Shaping a minibinder against a bacterial MarR family protein

The target is a bacterial protein of the MarR family of transcriptional regulators. Its binding site spans a helical surface and neighbouring strands and loops.

Target sequence: MPDSNVFNMKREEVLNLLREVTASPGMTQRELSSKIGISLGKLNFILRACIEKGLVKVSNFKKANNRSAYLYYLTPEGFEEKARITYHFLKRKTLEYEALEREIRLLKAELSESKITSRIND

The binder has 64 residues, forming two helices joined by a loop.

Starting sequence: MAEKYEKRYKELSARLDRVLDKANEADGPVDEEALDEVLRLIYKAQKKTWKAYIEKKYEEEANQ

Structure prediction before any mutation:
Amino acid sequence: MPDSNVFNMKREEVLNLLREVTASPGMTQRELSSKIGISLGKLNFILRACIEKGLVKVSNFKKANNRSAYLYYLTPEGFEEKARITYHFLKRKTLEYEALEREIRLLKAELSESKITSRIND
Amino acid sequence: MAEKYEKRYKELSARLDRVLDKANEADGPVDEEALDEVLRLIYKAQKKTWKAYIEKKYEEEANQ
Repeated sequence: MPDSNVFNMKREEVLNLLREVTASPGMTQRELSSKIGISLGKLNFILRACIEKGLVKVSNFKKANNRSAYLYYLTPEGFEEKARITYHFLKRKTLEYEALEREIRLLKAELSESKITSRIND
Repeated sequence: MAEKYEKRYKELSARLDRVLDKANEADGPVDEEALDEVLRLIYKAQKKTWKAYIEKKYEEEANQ
């Protein structure tokens, strides 16, 4: 069987990258990978894909000590993609919560009909 | 609404580009105070408008 579900795991990692790029400007790729909790190689792959798709822009600049640095930041398109992924993730989690809530209600009803409630130590 | 947020973000993005371009054209160090200020504004705008965007999407679906 093919491992065709890799895209879903990458969507969460893409979201995490887009979040950290805005919140933590000036971080190196190594620092970003550590913060997100993925390997440096995986971060590089996702970051390059985002840059190629026009979601993230990279710029270099000089600091006061004349050392070069890189800035990764969201384009307007990248912000829109971040919003889209966040909304879909939020929807998925809401559905999971509702399903879990129904299951808990069923368990509570079973518990109220069973001997377990008679074992409560005041 | 969503268009107001998009316009604000585009304006701040362009300001960021100008700060970076100015330093590169001068072949000198970036104005770190200007850079830090515009990055703060971008972060703030994203957080504020992001929350409103998600809440609006939630309301639109609830209204259907």

All structures and binding outcomes here are computational predictions, and none has been measured. Each candidate makes one substitution in the binder and is compared with the incumbent, the best design so far.

1. Is Leu16Val, in helix 1, likely to harm binding? Result: Yes, it is likely harmful. Leucine rests against target Leu71 and Tyr73, whereas valine reaches only Tyr73. The shorter side chain probably covers this strand surface less well, and Leu16 stays.

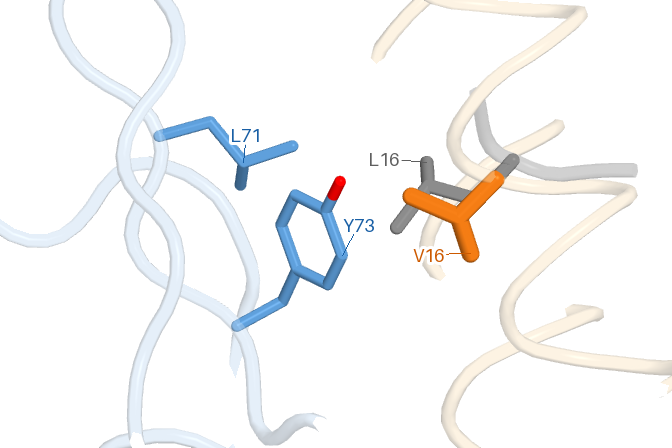
Leu16Val beside target Leu71 and Tyr73, with the old side chain gray, the new one orange and target residues blue. These views use one predicted model apiece and draw its polar contacts as dashes; the text goes by what most predictions agree on, which may be fewer bonds.

2. Is predicted binding better after Trp50Leu, in helix 2, or not? Result: Far better, and this candidate becomes the incumbent. Both side chains contact target Phe79, Ala83 and Thr86. Elsewhere, binder Leu20 gains contact with target Tyr73, and binder Tyr58 with target Tyr87. Leucine may let the helices settle more closely than the bulky indole does.

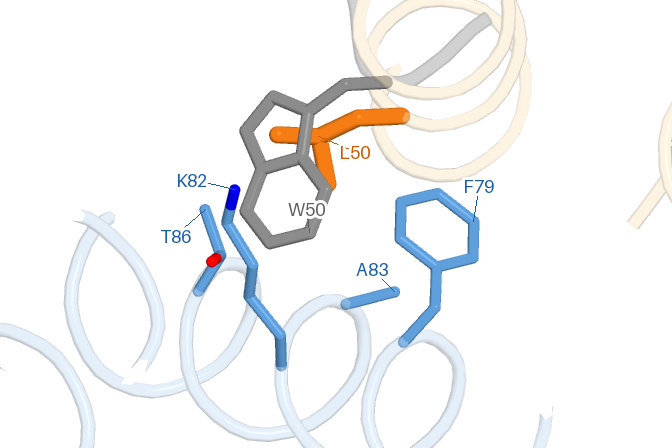
Trp50Leu with target Phe79, Lys82, Ala83 and Thr86.

3. Would Ala2Tyr, early in helix 1, be expected to raise or lower binding? Result: Raise it, most likely, so Tyr2 is kept. Neither residue touches the target steadily. Binder Glu32 gains contact with target Lys63, while binder Tyr9 loses its hydrogen bond to target Leu74 and its contact with Thr75. These changes do not explain the gain.

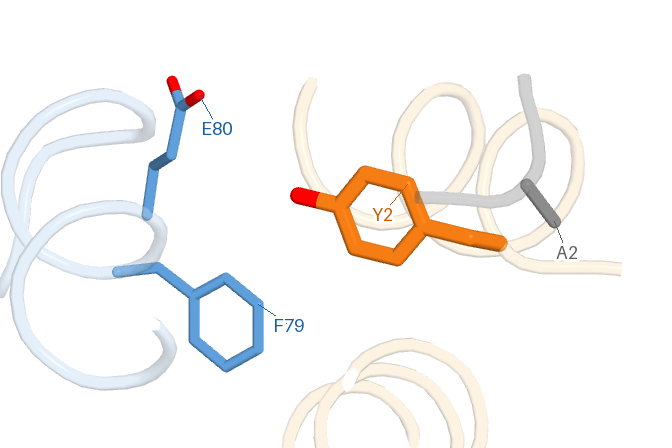
Ala2Tyr with target Phe79 and Glu80.

4. Is Gln46Asp, in helix 2, likely to harm binding? Result: Yes, it is likely very harmful to this incumbent, which keeps Gln46. Glutamine lies against target Thr22 and Phe79. The candidate cannot be placed reliably on the target, so no contacts can explain the drop.

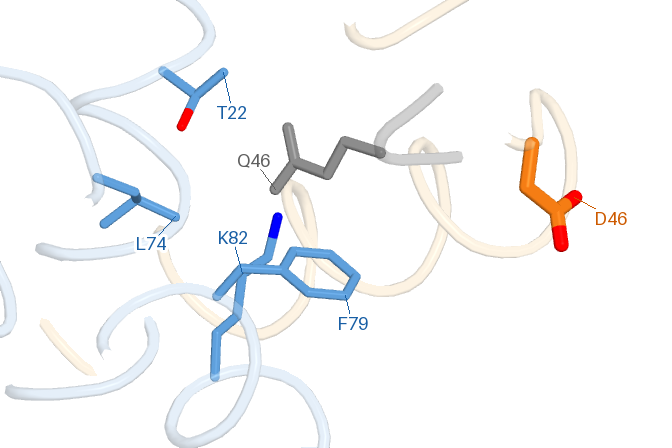
Gln46Asp overlaid on the earlier design's pose, with target Thr22, Leu74, Phe79 and Lys82.

5. Is modelled binding better after Tyr53Trp, in helix 2, or not? Result: Not better; about the same, so Tyr53 stays. Tryptophan preserves the contacts with target Ala83 and Arg84 and adds Tyr87, while binder Leu50 loses target Thr86. Either aromatic side chain appears to serve.

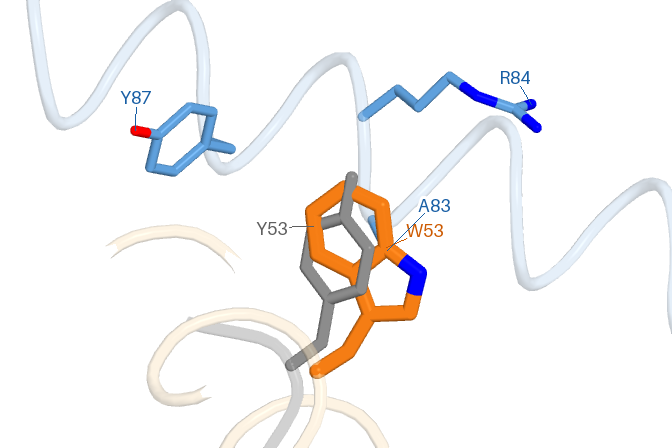
Tyr53Trp with target Ala83, Arg84 and Tyr87.

6. Would Lys57Ile, in the binder's second helix, be expected to raise or lower binding? Result: Lower it sharply, most likely, and lysine is retained. Both residues touch target Tyr87, so the contacts leave the loss unexplained. A long, flexible, positively charged side chain may suit that aromatic ring better than a short, branched one.

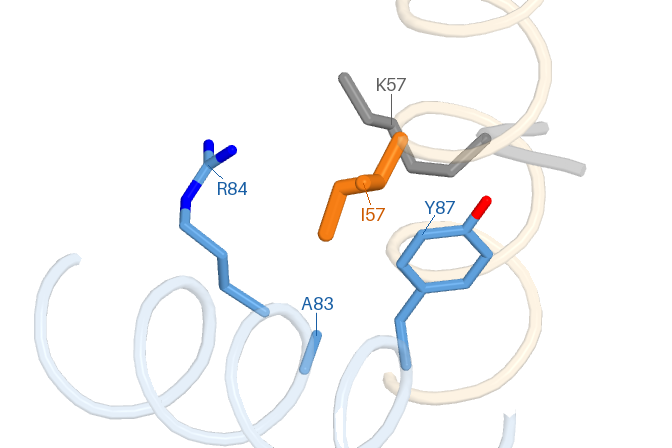
Lys57Ile with target Ala83, Arg84 and Tyr87, the old binder overlaid on the new pose.

7. Is Glu6Phe, in helix 1, likely to harm binding? Result: No, it is likely beneficial and is carried forward. Glutamate sits near target Glu80, another negative charge. Phenylalanine instead nestles against target Pro76, Phe79 and Glu80, and binder Tyr9 gains hydrogen bonds to the target backbone at Leu74 and Thr75. Relief of repulsion and added nonpolar packing may both contribute.

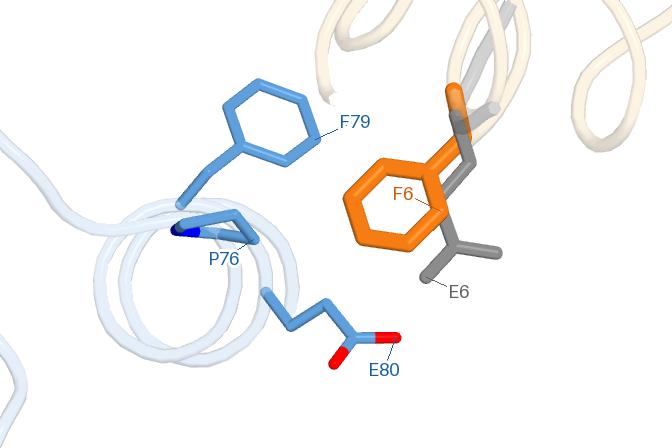
Glu6Phe with target Pro76, Phe79 and Glu80.

8. Is predicted binding better after Tyr43Val, in helix 2, or not? Result: Not better; essentially unchanged, and Tyr43 remains. Tyrosine covers target Thr22 and Ala23, whereas valine only grazes Thr22 and Pro25. The ring's packing here seems to contribute little.

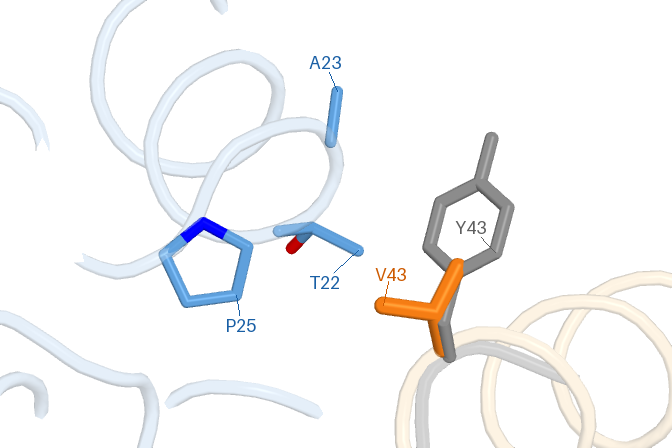
Tyr43Val with target Thr22, Ala23 and Pro25.

9. Would Ser13Asn, in helix 1, be expected to raise or lower binding? Result: Neither, most likely, so Ser13 stays. Serine brushes target Pro76; asparagine packs against it and hydrogen-bonds to the Leu74 backbone. Contacts lost elsewhere, from binder Glu32 to target Lys63 and binder Tyr58 to target Lys91, may offset that bond.

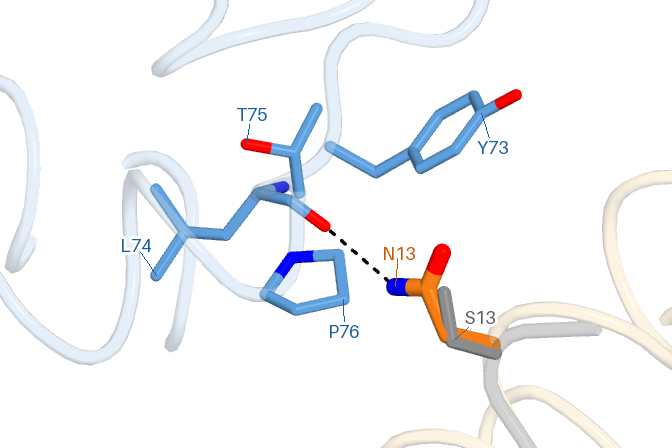
Ser13Asn with target Tyr73, Leu74, Thr75 and Pro76.

10. Is Tyr58Ile, late in helix 2, likely to harm binding? Result: No, it is likely neutral, and the incumbent stands. Tyrosine contacts target Tyr87, Leu90 and Lys91, while isoleucine just reaches Tyr87. Even a broad contact can apparently be dispensable.

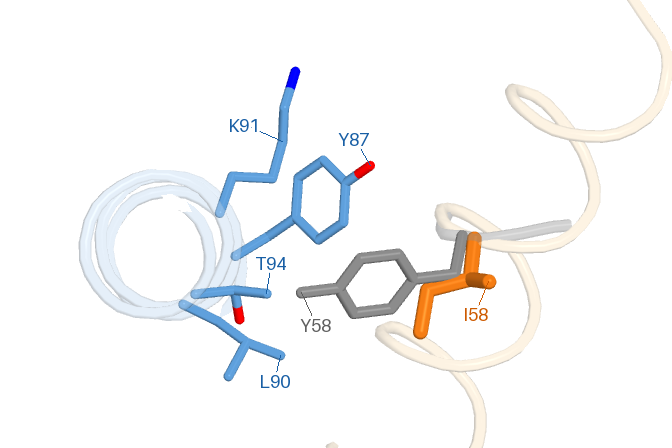
Tyr58Ile with target Tyr87, Leu90, Lys91 and Thr94.

11. Is computed binding better after Tyr53Ile, or not? Result: It is far worse, so tyrosine stays. Isoleucine keeps target Ala83 but trades Arg84 for Phe79, and binder Tyr9, Glu32 and Tyr58 also lose contacts. Since tryptophan is tolerated, a flat ring that reaches target Arg84 may be what matters.

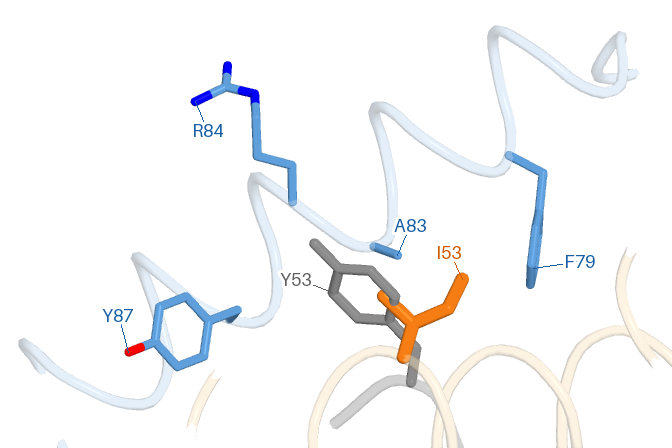
Tyr53Ile with target Phe79, Ala83, Arg84 and Tyr87.

12. Would Glu32Trp, early in helix 2, be expected to raise or lower binding? Result: Neither; binding likely stays about level, and Glu32 is retained. Glutamate touches target Lys63 and hydrogen-bonds to the Ala64 backbone, whereas tryptophan leans on Phe61. The new packing may balance the losses, which include the backbone hydrogen bond between binder Val30 and target Lys62.

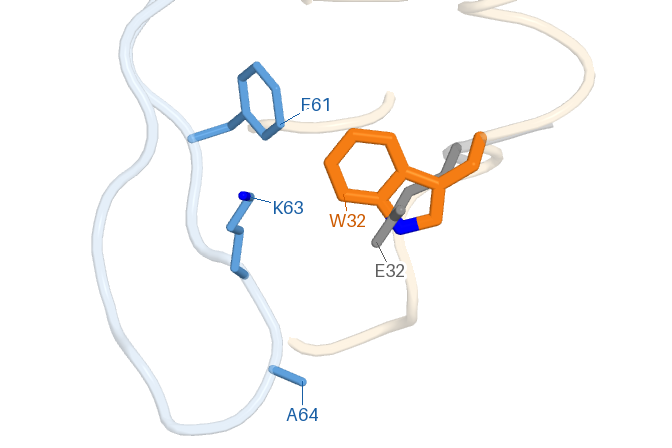
Glu32Trp with target Phe61, Lys63 and Ala64.

13. Is Tyr53Met likely to harm binding? Result: Yes, it is likely harmful and is set aside. Like isoleucine, methionine contacts target Phe79 and Ala83 but lets go of Arg84. It is unbranched, so branching alone cannot explain both losses, which strengthens the case for an aromatic ring.

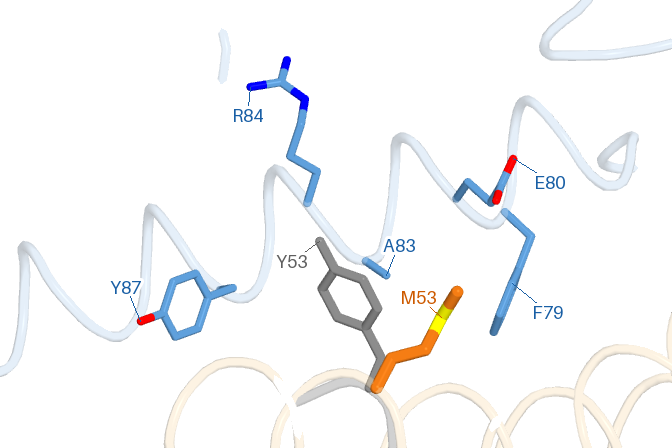
Tyr53Met with target Phe79, Glu80, Ala83, Arg84 and Tyr87.

14. Is predicted binding better after Gln46Asp in the present incumbent, or not? Result: Better, yes, and Asp46 is adopted. Aspartate keeps glutamine's contacts with target Thr22 and Phe79 and adds a salt bridge to Lys82. That pairing plausibly outweighs binder Tyr9 losing its hydrogen bonds to the target backbone and its contact with Pro76. Only Glu6Phe separates this candidate from candidate 4, suggesting that Phe6 helps secure a pose in which the bridge can form.

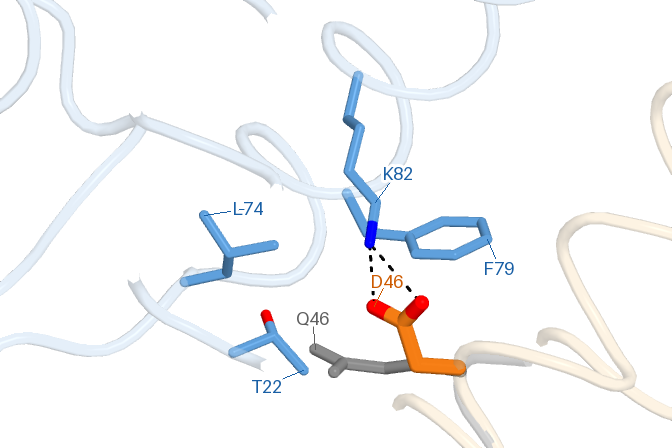
Gln46Asp with target Thr22, Leu74, Phe79 and Lys82.

15. Would Glu32His be expected to raise or lower binding? Result: Neither, most likely, and glutamate stays. Histidine gives up the contacts with target Lys63 and Ala64 and finds no lasting replacement. Together with the tryptophan result, this suggests that the position carries little of the interface.

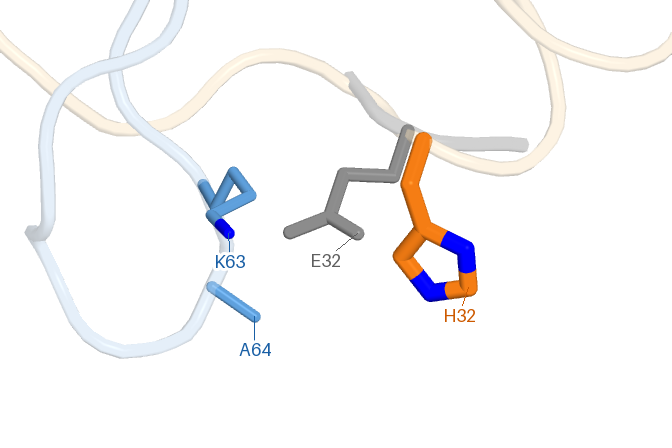
Glu32His with target Lys63 and Ala64.

16. Is Tyr9Phe, in helix 1, likely to harm binding? Result: Yes, it is likely very harmful, so Tyr9 remains. Tyrosine contacts target Phe79, and phenylalanine touches both Phe79 and Pro76. However, the binder shifts, and its Leu20, Asn24 and Pro29 lose contact with target Ser59, Asn60 and Lys63, respectively. The hydroxyl may help set the pose, although it makes no steady hydrogen bond to the target in the incumbent, leaving the cause uncertain.

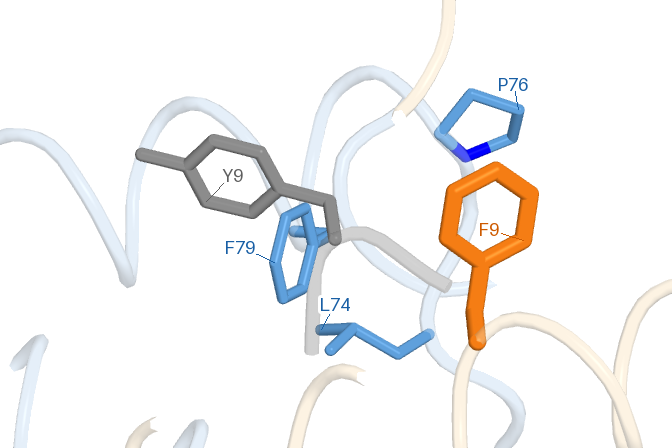
Tyr9Phe with target Leu74, Pro76 and Phe79, the old binder overlaid on the new pose.

The best design overall is candidate 14, which carries Ala2Tyr, Glu6Phe, Gln46Asp and Trp50Leu. It is predicted to bind far better than the start, with a confidently modelled interface.

Final sequence: MYEKYFKRYKELSARLDRVLDKANEADGPVDEEALDEVLRLIYKADKKTLKAYIEKKYEEEANQ

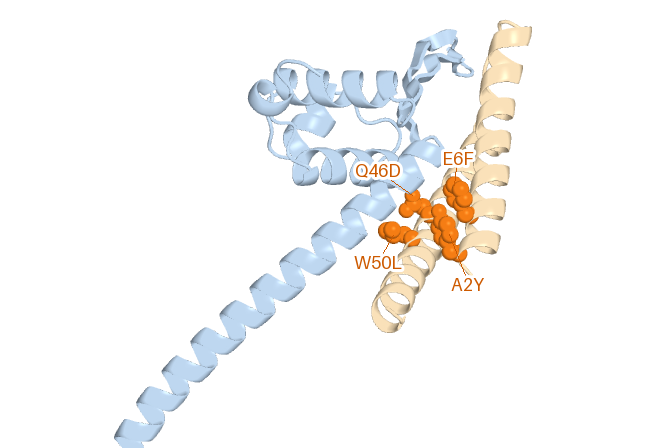
The whole final complex, with the target pale blue, the binder pale orange and side chains that differ from the start as orange spheres.

The predictions favor a binder that surrounds target Phe79 with phenylalanine at position 6, tyrosine at 9 and leucine rather than tryptophan at 50. Along the same target helix, they favor an aromatic ring at binder position 53, lysine at 57 and, provided Phe6 is present, aspartate at 46 to pair with target Lys82. Leucine is preferred to valine at 16, facing the target's strands, and tyrosine at 2 helps for unclear reasons. Binder Asp17, Asp27 and Glu61 form modelled salt bridges with target Lys57, Lys62 and Lys91, though their importance is untested.

Binder positions 13, 32, 43 and 58 tolerate the substitutions tried. The predictions argue against placing a negative charge at 6 beside target Glu80, removing the hydroxyl at 9, using an aliphatic side chain at 53 or putting isoleucine at 57.